# Minibinder variants against an ImmA/IrrE family metallo-endopeptidase

The target is an ImmA/IrrE family metallo-endopeptidase from Akkermansia muciniphila.

Target sequence: MKILGRAQKIVQKYGTNDPKTILNMMNVIVVPCQLYGLRGIYKRIERNNFVFIDDSLDGLEETFVLGHELAHHVLHRGINRMFLEQCTYLKISPYENDADLFSVCLMAPYPTDIITCDSTIESVSKQIGVNHQLSQMYLFEVAKLYES

Starting binder sequence: MTRREGFERALRRLLRGEPRPVPPSKREAVLADPIVRRAREEGDPDAYLAVALVNQGLMTLEEAREVLR

Predicted starting complex, target first:
């Protein structure tokens, strides 16, 4: 499945790439709070969906974490998962990798605005505002657009 | 009380607009509880959520102990 395409459809549907705005429009309840070691938690209980976001986060880190939790809502809803999949610091689960990639794709949903023939992992990292590993994941995902 | 029931109760309180945030000077007390500390040391994400809910006044410490036990 192409995660970039999923992020693009979300942007088209809601008219924004801002994950906080998108979560609000989806009626997901965003709760800033002190988490003492986690950056974010997605929780579904009954018919309600919650994102708890550590209130020490700001700027692009907050944006990335909110996009990560949004990914759990749109990609992983209804899946009975081990608690490890909700913990962003463990990032060894395939579902956590998808959520990270989704968040980067949401931050940069249109690769033609970002990537040129001169682009490097470092230049993409600086332009999007994510680390080199995430930038590499993004570039690999974009490369799939050229497979036919 | 089951873990699911405990979180459901707390999150219903949140939906009803009932948060009563604990003053910042008192928020770390919940971290010292032996049951909460053990669950956090084991990496249980629900331990982190329970701490947040206690600090919002949406879950009592005893409720947190029950759900994390």
């Amino acid at each position: 499945m192409k995660i970039l395409g999923r992020a693009q459809k979300i942007v088209q549907k809601y008219g924004t790439n801002d994950p906080k705005t998108i979560l609000n429009m989806m009626n997901v309840i965003v709760v800033p709070c002190q988490l003492y070691g986690l950056r974010g938690i997605y929780k579904r209980i009954e018919r309600n969906n919650f994102v708890f976001i550590d209130d020490s986060l700001d700027g692009l880190e907050e944006t990335f974490v909110l996009g990560h939790e949004l990914a759990h809502h749109v990609l992983h809803r209804g899946i009975n998962r081990m608690f490890l999949e909700q913990c962003t610091y463990l990032k060894i689960s395939p579902y956590e990798n998808d959520a990270d990639l989704f968040s980067v794709c949401l931050m940069a949903p249109y690769p033609t605005d970002i990537i040129t023939c001169d682009s490097t992992i470092e230049s993409v990292s600086k332009q999007i505002g994510v680390n080199h590993q995430l930038s590499q994941m993004y570039l690999f995902e974009v490369a799939k657009l050229y497979e036919s | 009380m089951t873990r699911r029931e405990g979180f459901e109760r707390a999150l219903r309180r949140l939906l009803r607009g009932e948060p009563r945030p604990v003053p910042p000077s008192k928020r770390e007390a919940v971290l010292a509880d032996p049951i909460v500390r053990r669950a956090r040391e084991e990496g249980d994400p629900d331990a982190y959520l329970a701490v947040a809910l206690v600090n919002q006044g949406l879950m009592t410490l005893e409720e947190a102990r029950e759900v994390l036990r």

All structures and all effects of mutations described here are inferred from computer predictions rather than measured.

1. The variant combining R12E, L15F and D44P is predicted to weaken binding greatly relative to the starting design. In the binder's first helix, Arg12 forms a salt bridge with the target's Glu46, and Leu15 rests on the target's Ile29, Asn48 and Phe50. The binder's Asp44, in a loop, has no consistent contact. Replacing an attractive charge with a repulsive one is a plausible cause, but the variant has no reliably modelled complex and the three effects cannot be separated. The starting design is kept.

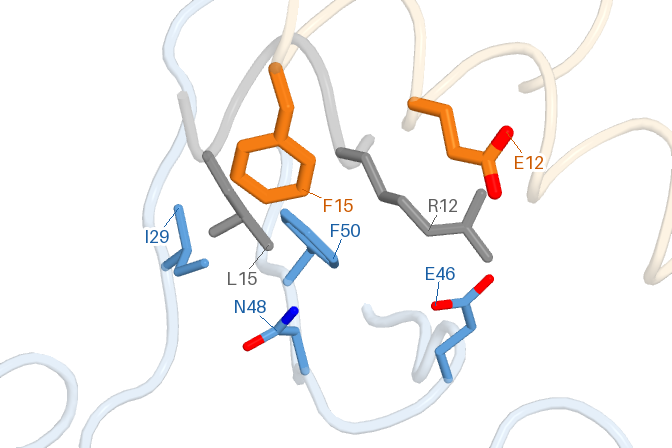
L15F and R12E near the target's Ile29, Glu46, Asn48 and Phe50, with old side chains in gray, new ones in orange and target residues in blue. Dashes in these pictures mark polar contacts in a single prediction; the text goes by what most predictions agree on, which may be fewer bonds.

2. Together, E8K, L11Q and L15F, all in the first helix, are predicted to strengthen binding. Lys8 lies against the target's Glu46, where Glu8 had placed a like charge. Gln11 keeps the leucine's contacts with the target's Ile45 and Phe50, gives up Phe52 and adds a hydrogen bond to Asn48. Phe15 covers the same residues as Leu15. Elsewhere in the binder, Arg4 takes over the salt bridge from Arg12, Phe7 meets the target's Ile45, and Asn55 hydrogen-bonds to the target's Tyr36. Better charge and polar matching may both contribute. All three mutations are carried forward in the best design so far.

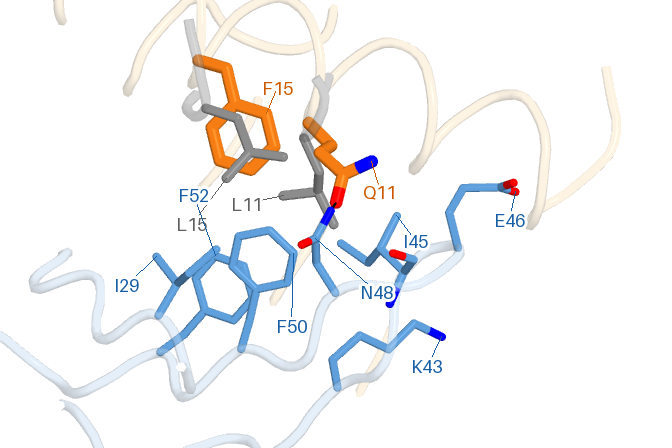
L11Q and L15F beside the target's Ile29, Ile45, Asn48, Phe50 and Phe52.

3. F15A is predicted to weaken binding sharply compared with the best design so far, and it is not kept. The binder's Phe15 spreads its ring over the target's Ile29, Asn48 and Phe50. Alanine offers only a methyl group, and the variant cannot be placed on the target with confidence. This largely nonpolar patch on the target's strands appears to need a substantial side chain over it.

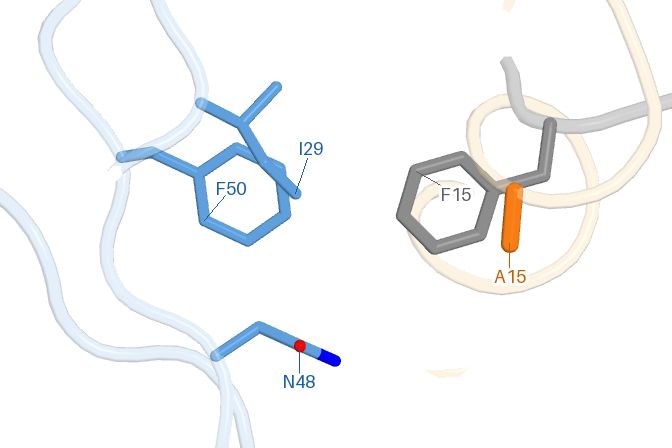
F15A with the target's Ile29, Asn48 and Phe50.

4. With Q11E, the model predicts a large weakening of binding. Like glutamine, the binder's Glu11 lies against the target's Ile45 and Phe50 and hydrogen-bonds to Asn48, so lost contacts do not account for the result. The likelier cause is charge: a carboxylate is costly to shield from water beside nonpolar groups, and the target's acidic Glu46 is nearby. Gln11 stays.

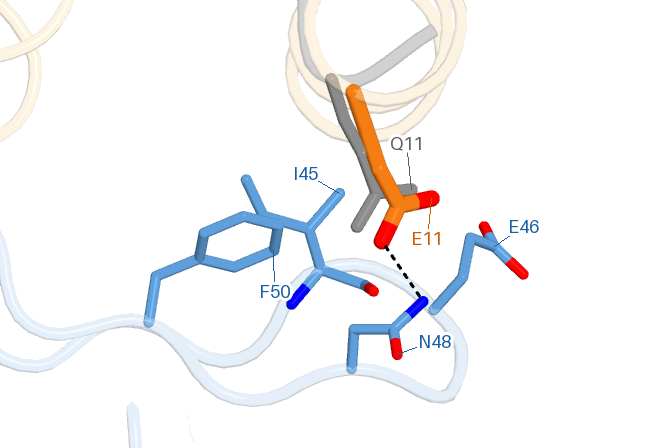
Q11E among the target's Ile45, Glu46, Asn48 and Phe50.

5. Combining R4N, Q11L and Y48V is predicted to weaken binding severely, and none is adopted. Asparagine cannot reproduce the salt bridge from the binder's Arg4 to the target's Glu46, and leucine lacks the amide with which Gln11 bonds to the target's Asn48. In the binder's fourth helix, valine replaces the Tyr48 ring that lies along the target's Tyr36, Gly37 and Leu38. With no dependable model of the complex, any of these losses could be responsible.

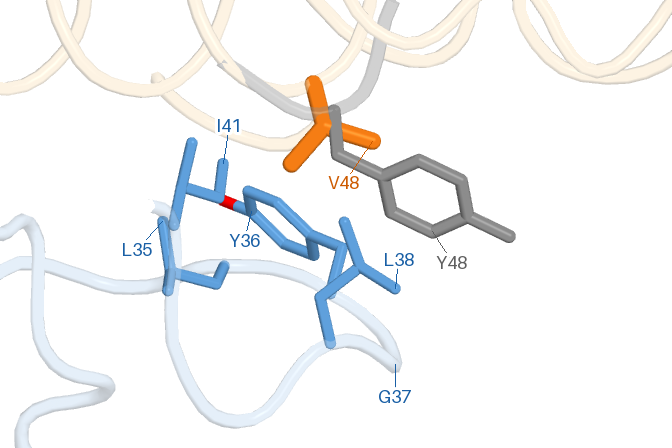
Y48V beside the target's Leu35, Tyr36, Gly37, Leu38 and Ile41.

6. F7H is predicted to weaken binding. In the first helix, the binder's Phe7 touches both Lys43 and Ile45 of the target, whereas histidine retains only Ile45. The smaller, more polar ring is probably a poorer partner for the hydrocarbon parts of these side chains. A new contact between the binder's Gln56 and the target's Cys33 does not make up the difference, and Phe7 remains.

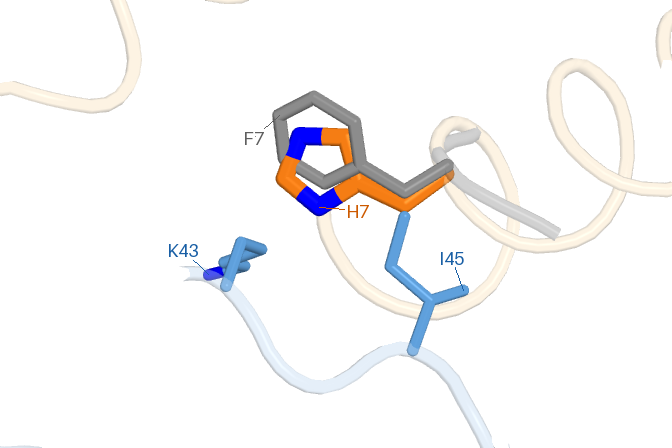
F7H next to the target's Lys43 and Ile45.

7. A large weakening of binding is predicted for Q11Y. The binder's Tyr11 still meets the target's Ile45 and Phe50, and it both contacts and hydrogen-bonds to Asn48. The binder's neighboring Phe15, however, loses its own contact with Asn48. The bulky ring may crowd a site that glutamine shares comfortably with Phe15. A hydrogen bond alone is evidently not enough here, and the mutation is dropped.

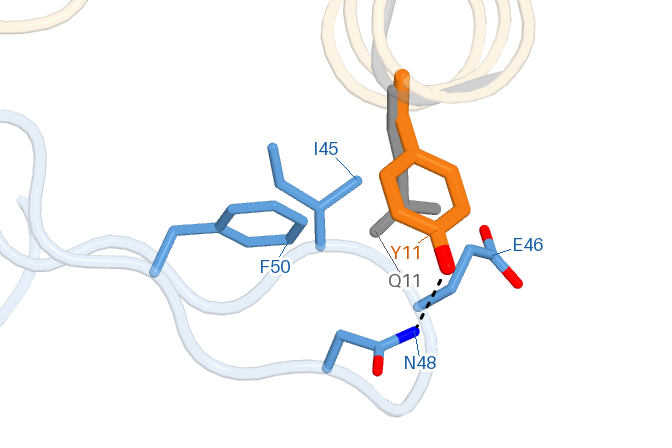
Q11Y with the target's Ile45, Glu46, Asn48 and Phe50.

8. L49Y is predicted to weaken binding markedly and is set aside. The binder's Leu49, in the fourth helix, sits against the target's Lys43 and Phe52, both on strands. Tyrosine is longer and more rigid, and it brings a hydroxyl that needs a partner. The modelled placement of this variant is too uncertain to show new contacts, so a poor fit in the space leucine fills is only an inference.

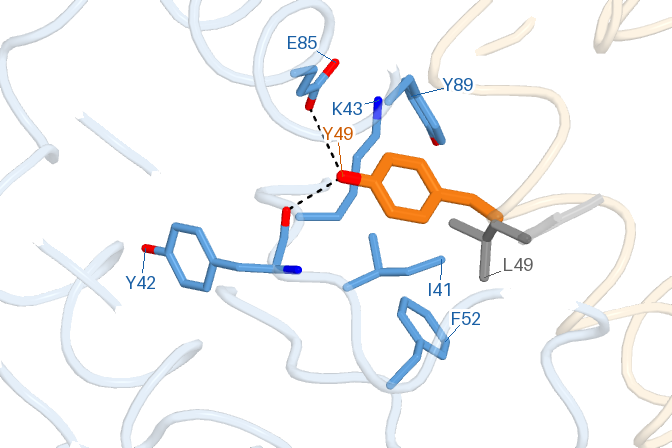
L49Y amid the target's Ile41, Tyr42, Lys43, Phe52, Glu85 and Tyr89.

9. The three mutations R4K, R27K and R40K are together predicted to weaken binding. The binder's Lys4 only grazes the target's Glu46, where arginine made a salt bridge. In the second helix, Lys27 loses the hydrogen bond to the target's Gln34, while in the third, Lys40 preserves the one to the backbone of the target's Tyr36. Since the charges are unchanged, the reach and broad bonding surface of arginine probably matter, though no single position can be blamed. All three arginines stay.

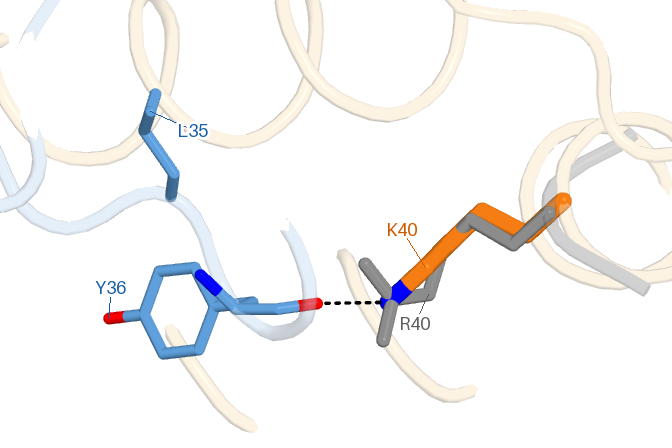
R40K near the target's Leu35 and Tyr36.

10. R40L, by prediction, weakens binding greatly. The binder's Arg40 donates a hydrogen bond to the backbone of the target's Tyr36, in a loop. Leucine is shorter, has no side-chain donor and makes no lasting contact with the target. The binder's Gln56 picks up the target's Cys33, yet the result suggests that a long donor at position 40 is worth much more. Arg40 is retained.

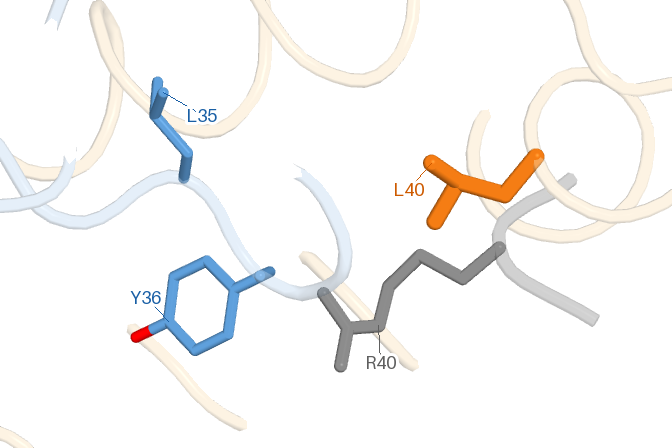
R40L near the target's Leu35 and Tyr36.

11. Q11L, which restores the starting residue, is predicted to weaken binding by a wide margin. The binder's Leu11 keeps the contacts with the target's Ile45 and Phe50 but cannot hydrogen-bond to Asn48. This single mutation shows the value of glutamine in the best design so far, where it remains. Taken with the glutamate and tyrosine variants, it suggests that the site prefers a slender, uncharged side chain with a polar tip.

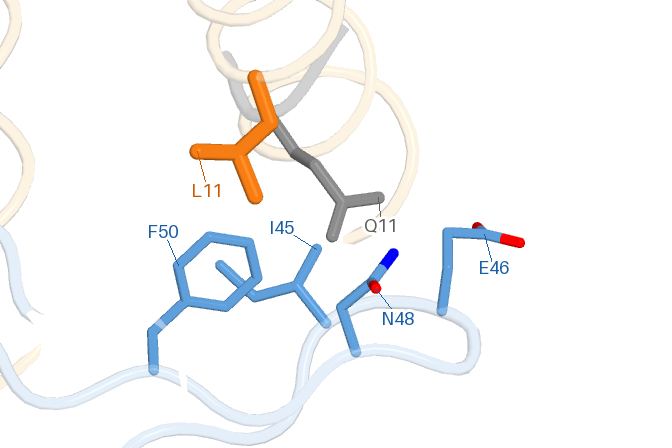
Q11L among the target's Ile45, Glu46, Asn48 and Phe50.

12. For R4K, L14Y and N55R together, the prediction is weaker binding. In the first helix, Tyr14 settles onto the target's Val31 and Phe50, which Leu14 only brushes, but Lys4 again fails to hold the salt bridge to the target's Glu46. In the fourth helix, Arg55 hydrogen-bonds to the target's Gln34, replacing the bond from Asn55 to Tyr36, and the binder's Val51 also loses Tyr36. These losses may outweigh the added aromatic contact. The variant is not carried forward.

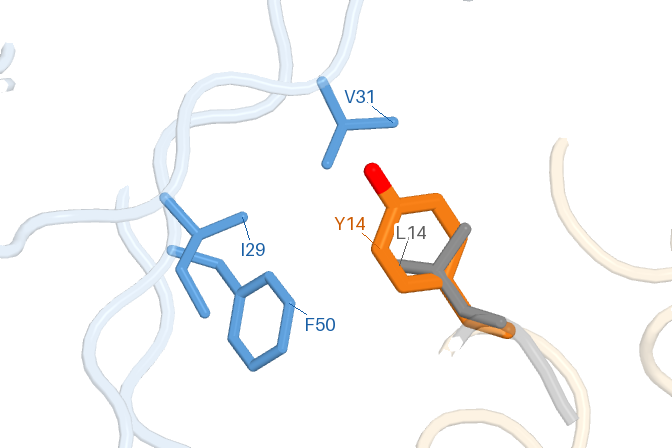
L14Y beside the target's Ile29, Val31 and Phe50.

13. The variant with F7S, K8S and L31I is predicted to weaken binding drastically and is discarded. The two serines remove the ring that covers the target's Lys43 and Ile45 and the positive side chain beside its Glu46. Serine also favors helices less. In the binder's second helix, isoleucine alters the branching of Leu31, which touches the target's Tyr36. No credible complex emerges, so the stripping of the first helix is a likely but unproven cause.

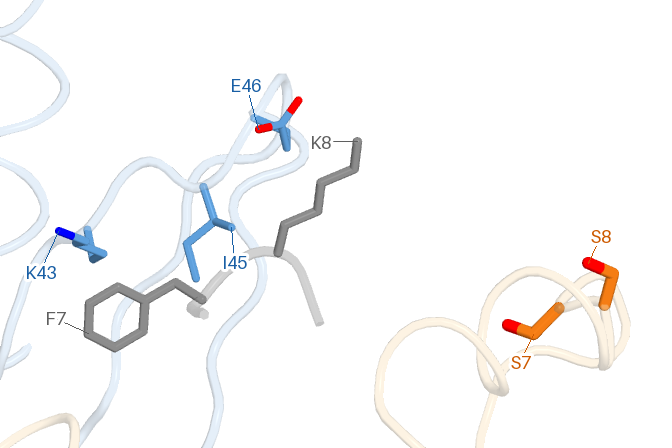
F7S and K8S, with the variant laid onto the earlier design's pose, near the target's Lys43, Ile45 and Glu46.

14. F7Y is predicted to weaken binding substantially. The binder's Tyr7 touches the target's Lys43 and Ile45 just as phenylalanine does, and the binder even adds contacts from Gln11 to the target's Asn48 and from Gln56 to Cys33. The contacts therefore do not explain the outcome. Considered with histidine, it may mean that the site disfavors polar atoms on the ring. Phe7 is kept.

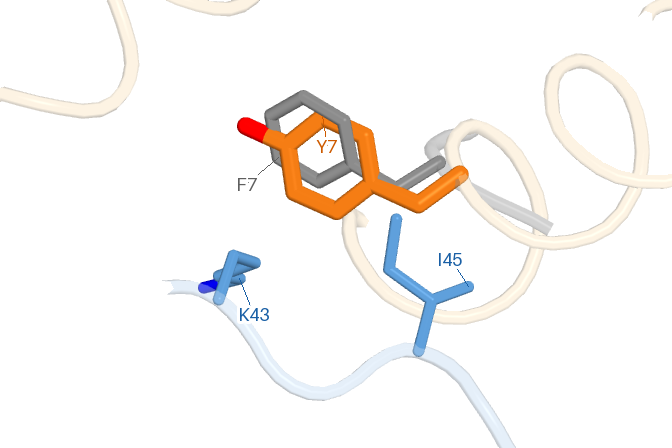
F7Y next to the target's Lys43 and Ile45.

15. Q11V, F15Y and Y48V jointly are predicted to weaken binding a great deal. Valine at binder position 11 cannot hydrogen-bond to the target's Asn48, and Tyr15 adds a hydroxyl to the ring that covers the target's Ile29 and Phe50. Valine at position 48 removes the binder's ring from the target's Tyr36 loop. The complex is not modelled reliably, so the result says little about F15Y alone. The best design so far is unchanged.

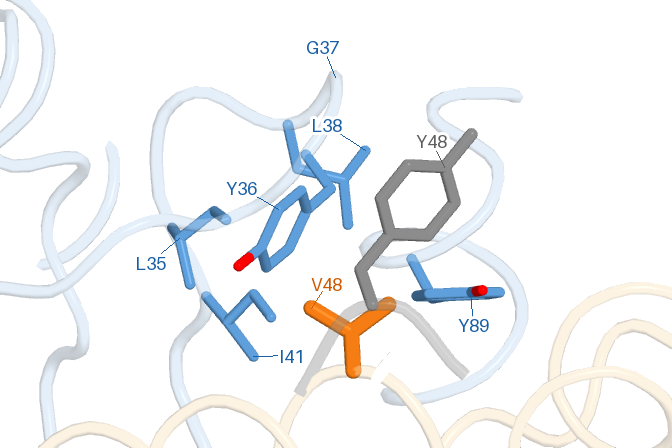
Y48V with the target's Leu35, Tyr36, Gly37, Leu38, Ile41 and Tyr89.

16. The single mutation Y48Q is predicted to weaken binding profoundly. The binder's Tyr48 lays a broad, flat surface against the target's Tyr36, Gly37 and Leu38. With flexible, polar glutamine there, the model finds no convincing arrangement of the two proteins. The ring appears to be an anchor on this loop, a reading consistent with both variants containing Y48V. Tyr48 stays.

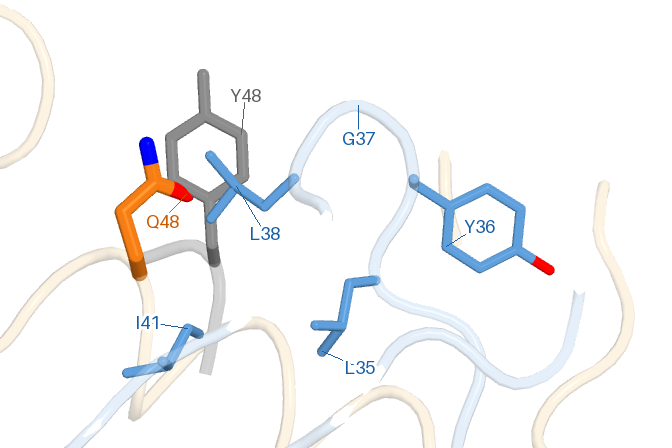
Y48Q beside the target's Leu35, Tyr36, Gly37, Leu38 and Ile41.

17. A steep weakening of binding is predicted when K8E, F15E and L49F are combined. Glu8 returns a negative charge to the position facing the target's Glu46, and Glu15 puts another where the binder covered the target's Ile29 and Phe50. Phe49 brings a ring to the leucine's site against the target's Lys43 and Phe52. Each is a plausible liability, but without a trustworthy structure their shares are unknown. None is kept.

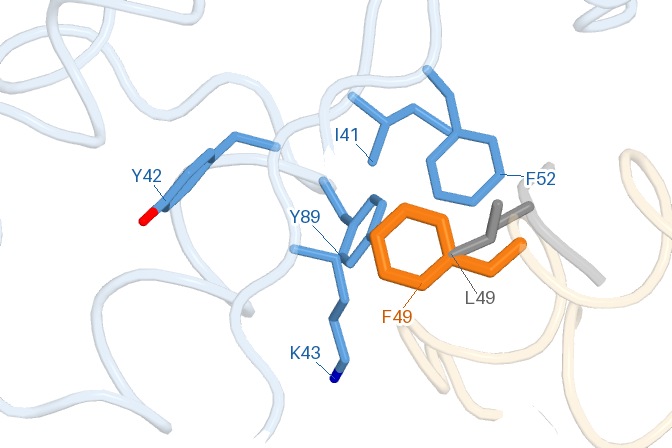
L49F amid the target's Ile41, Tyr42, Lys43, Phe52 and Tyr89.

18. R27K, R40Q and D46E together are predicted to weaken binding heavily and are not adopted. The first two shorten the binder side chains that hydrogen-bond to the target's Gln34 and Tyr36 backbone. The third lengthens the binder's Asp46, in the fourth helix, which forms a salt bridge with the target's Lys43. All three replacements can still make polar bonds, so geometry may be the difficulty, but the variant's placement is too uncertain to tell.

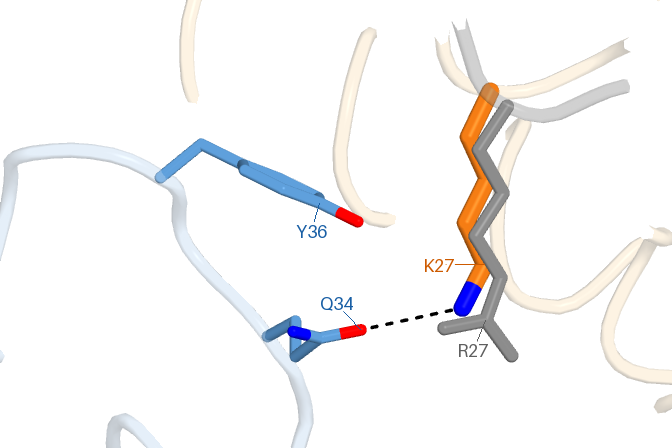
R27K near the target's Gln34 and Tyr36.

19. E42P is predicted to strengthen binding. In the loop before the binder's fourth helix, Glu42 hardly reaches the target's Tyr89, whereas Pro42 rests against it. Proline rings pair well with aromatic side chains, and proline may also stiffen the loop. The binder's Gln11 gains closer contact with the target's Asn48, while the hydrogen bond from the binder's Asn55 to the target's Tyr36 is lost, suggesting that this bond is dispensable. The mutation is kept.

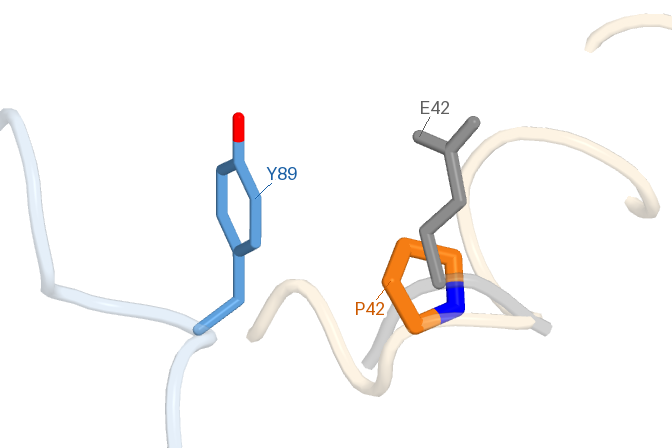
E42P beside the target's Tyr89.

The best design overall carries E8K, L11Q, L15F and E42P. Its interface is modelled with confidence, and it is predicted to bind more strongly than the starting design.

Final binder sequence: MTRREGFKRAQRRLFRGEPRPVPPSKREAVLADPIVRRAREPGDPDAYLAVALVNQGLMTLEEAREVLR

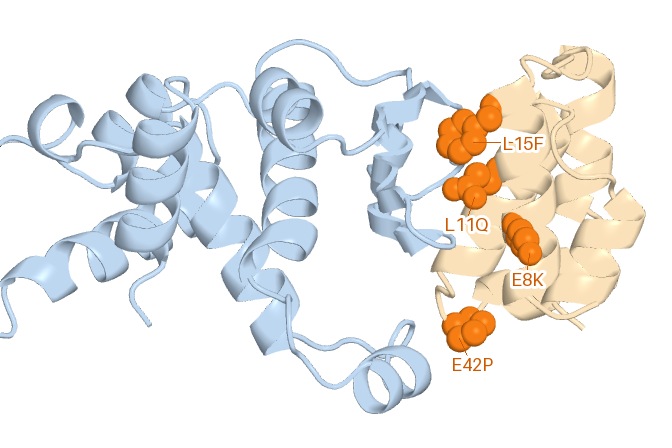
The whole final complex, with the target in pale blue, the binder in pale orange and the side chains that differ from the start as orange spheres.

On the target's strands, the predictions favor nonpolar cover with a well-placed amide. The binder's Phe7 lies over the target's Lys43 and Ile45, its Phe15 over Ile29 and Phe50, and its Leu49 against Lys43 and Phe52, while its Gln11 supplies a neutral hydrogen bond to Asn48. The favored designs also complement the target's charges, with Arg4 and Lys8 facing the target's Glu46 and Asp46 facing its Lys43, although the support for these comes from combined mutations.

At the target's loop from Gln34 to Leu38, the predictions favor an aromatic ring at binder position 48 and a long hydrogen-bond donor at position 40. The binder's Arg27, Leu31 and Val51 add contacts there, and its Ala52 meets the adjacent Cys33. The target's Tyr89 is best served by proline at binder position 42, alongside the binder's Asp44 and Pro45.

The predictions disfavor polar rings at binder position 7, an acidic, bulky or purely nonpolar residue at 11, and a very small one at 15. They also argue against leucine at 40, loss of the ring at 48 and tyrosine at 49. Replacing the interface arginines with lysine or adding negative charge near the target's Glu46 warrants caution as well.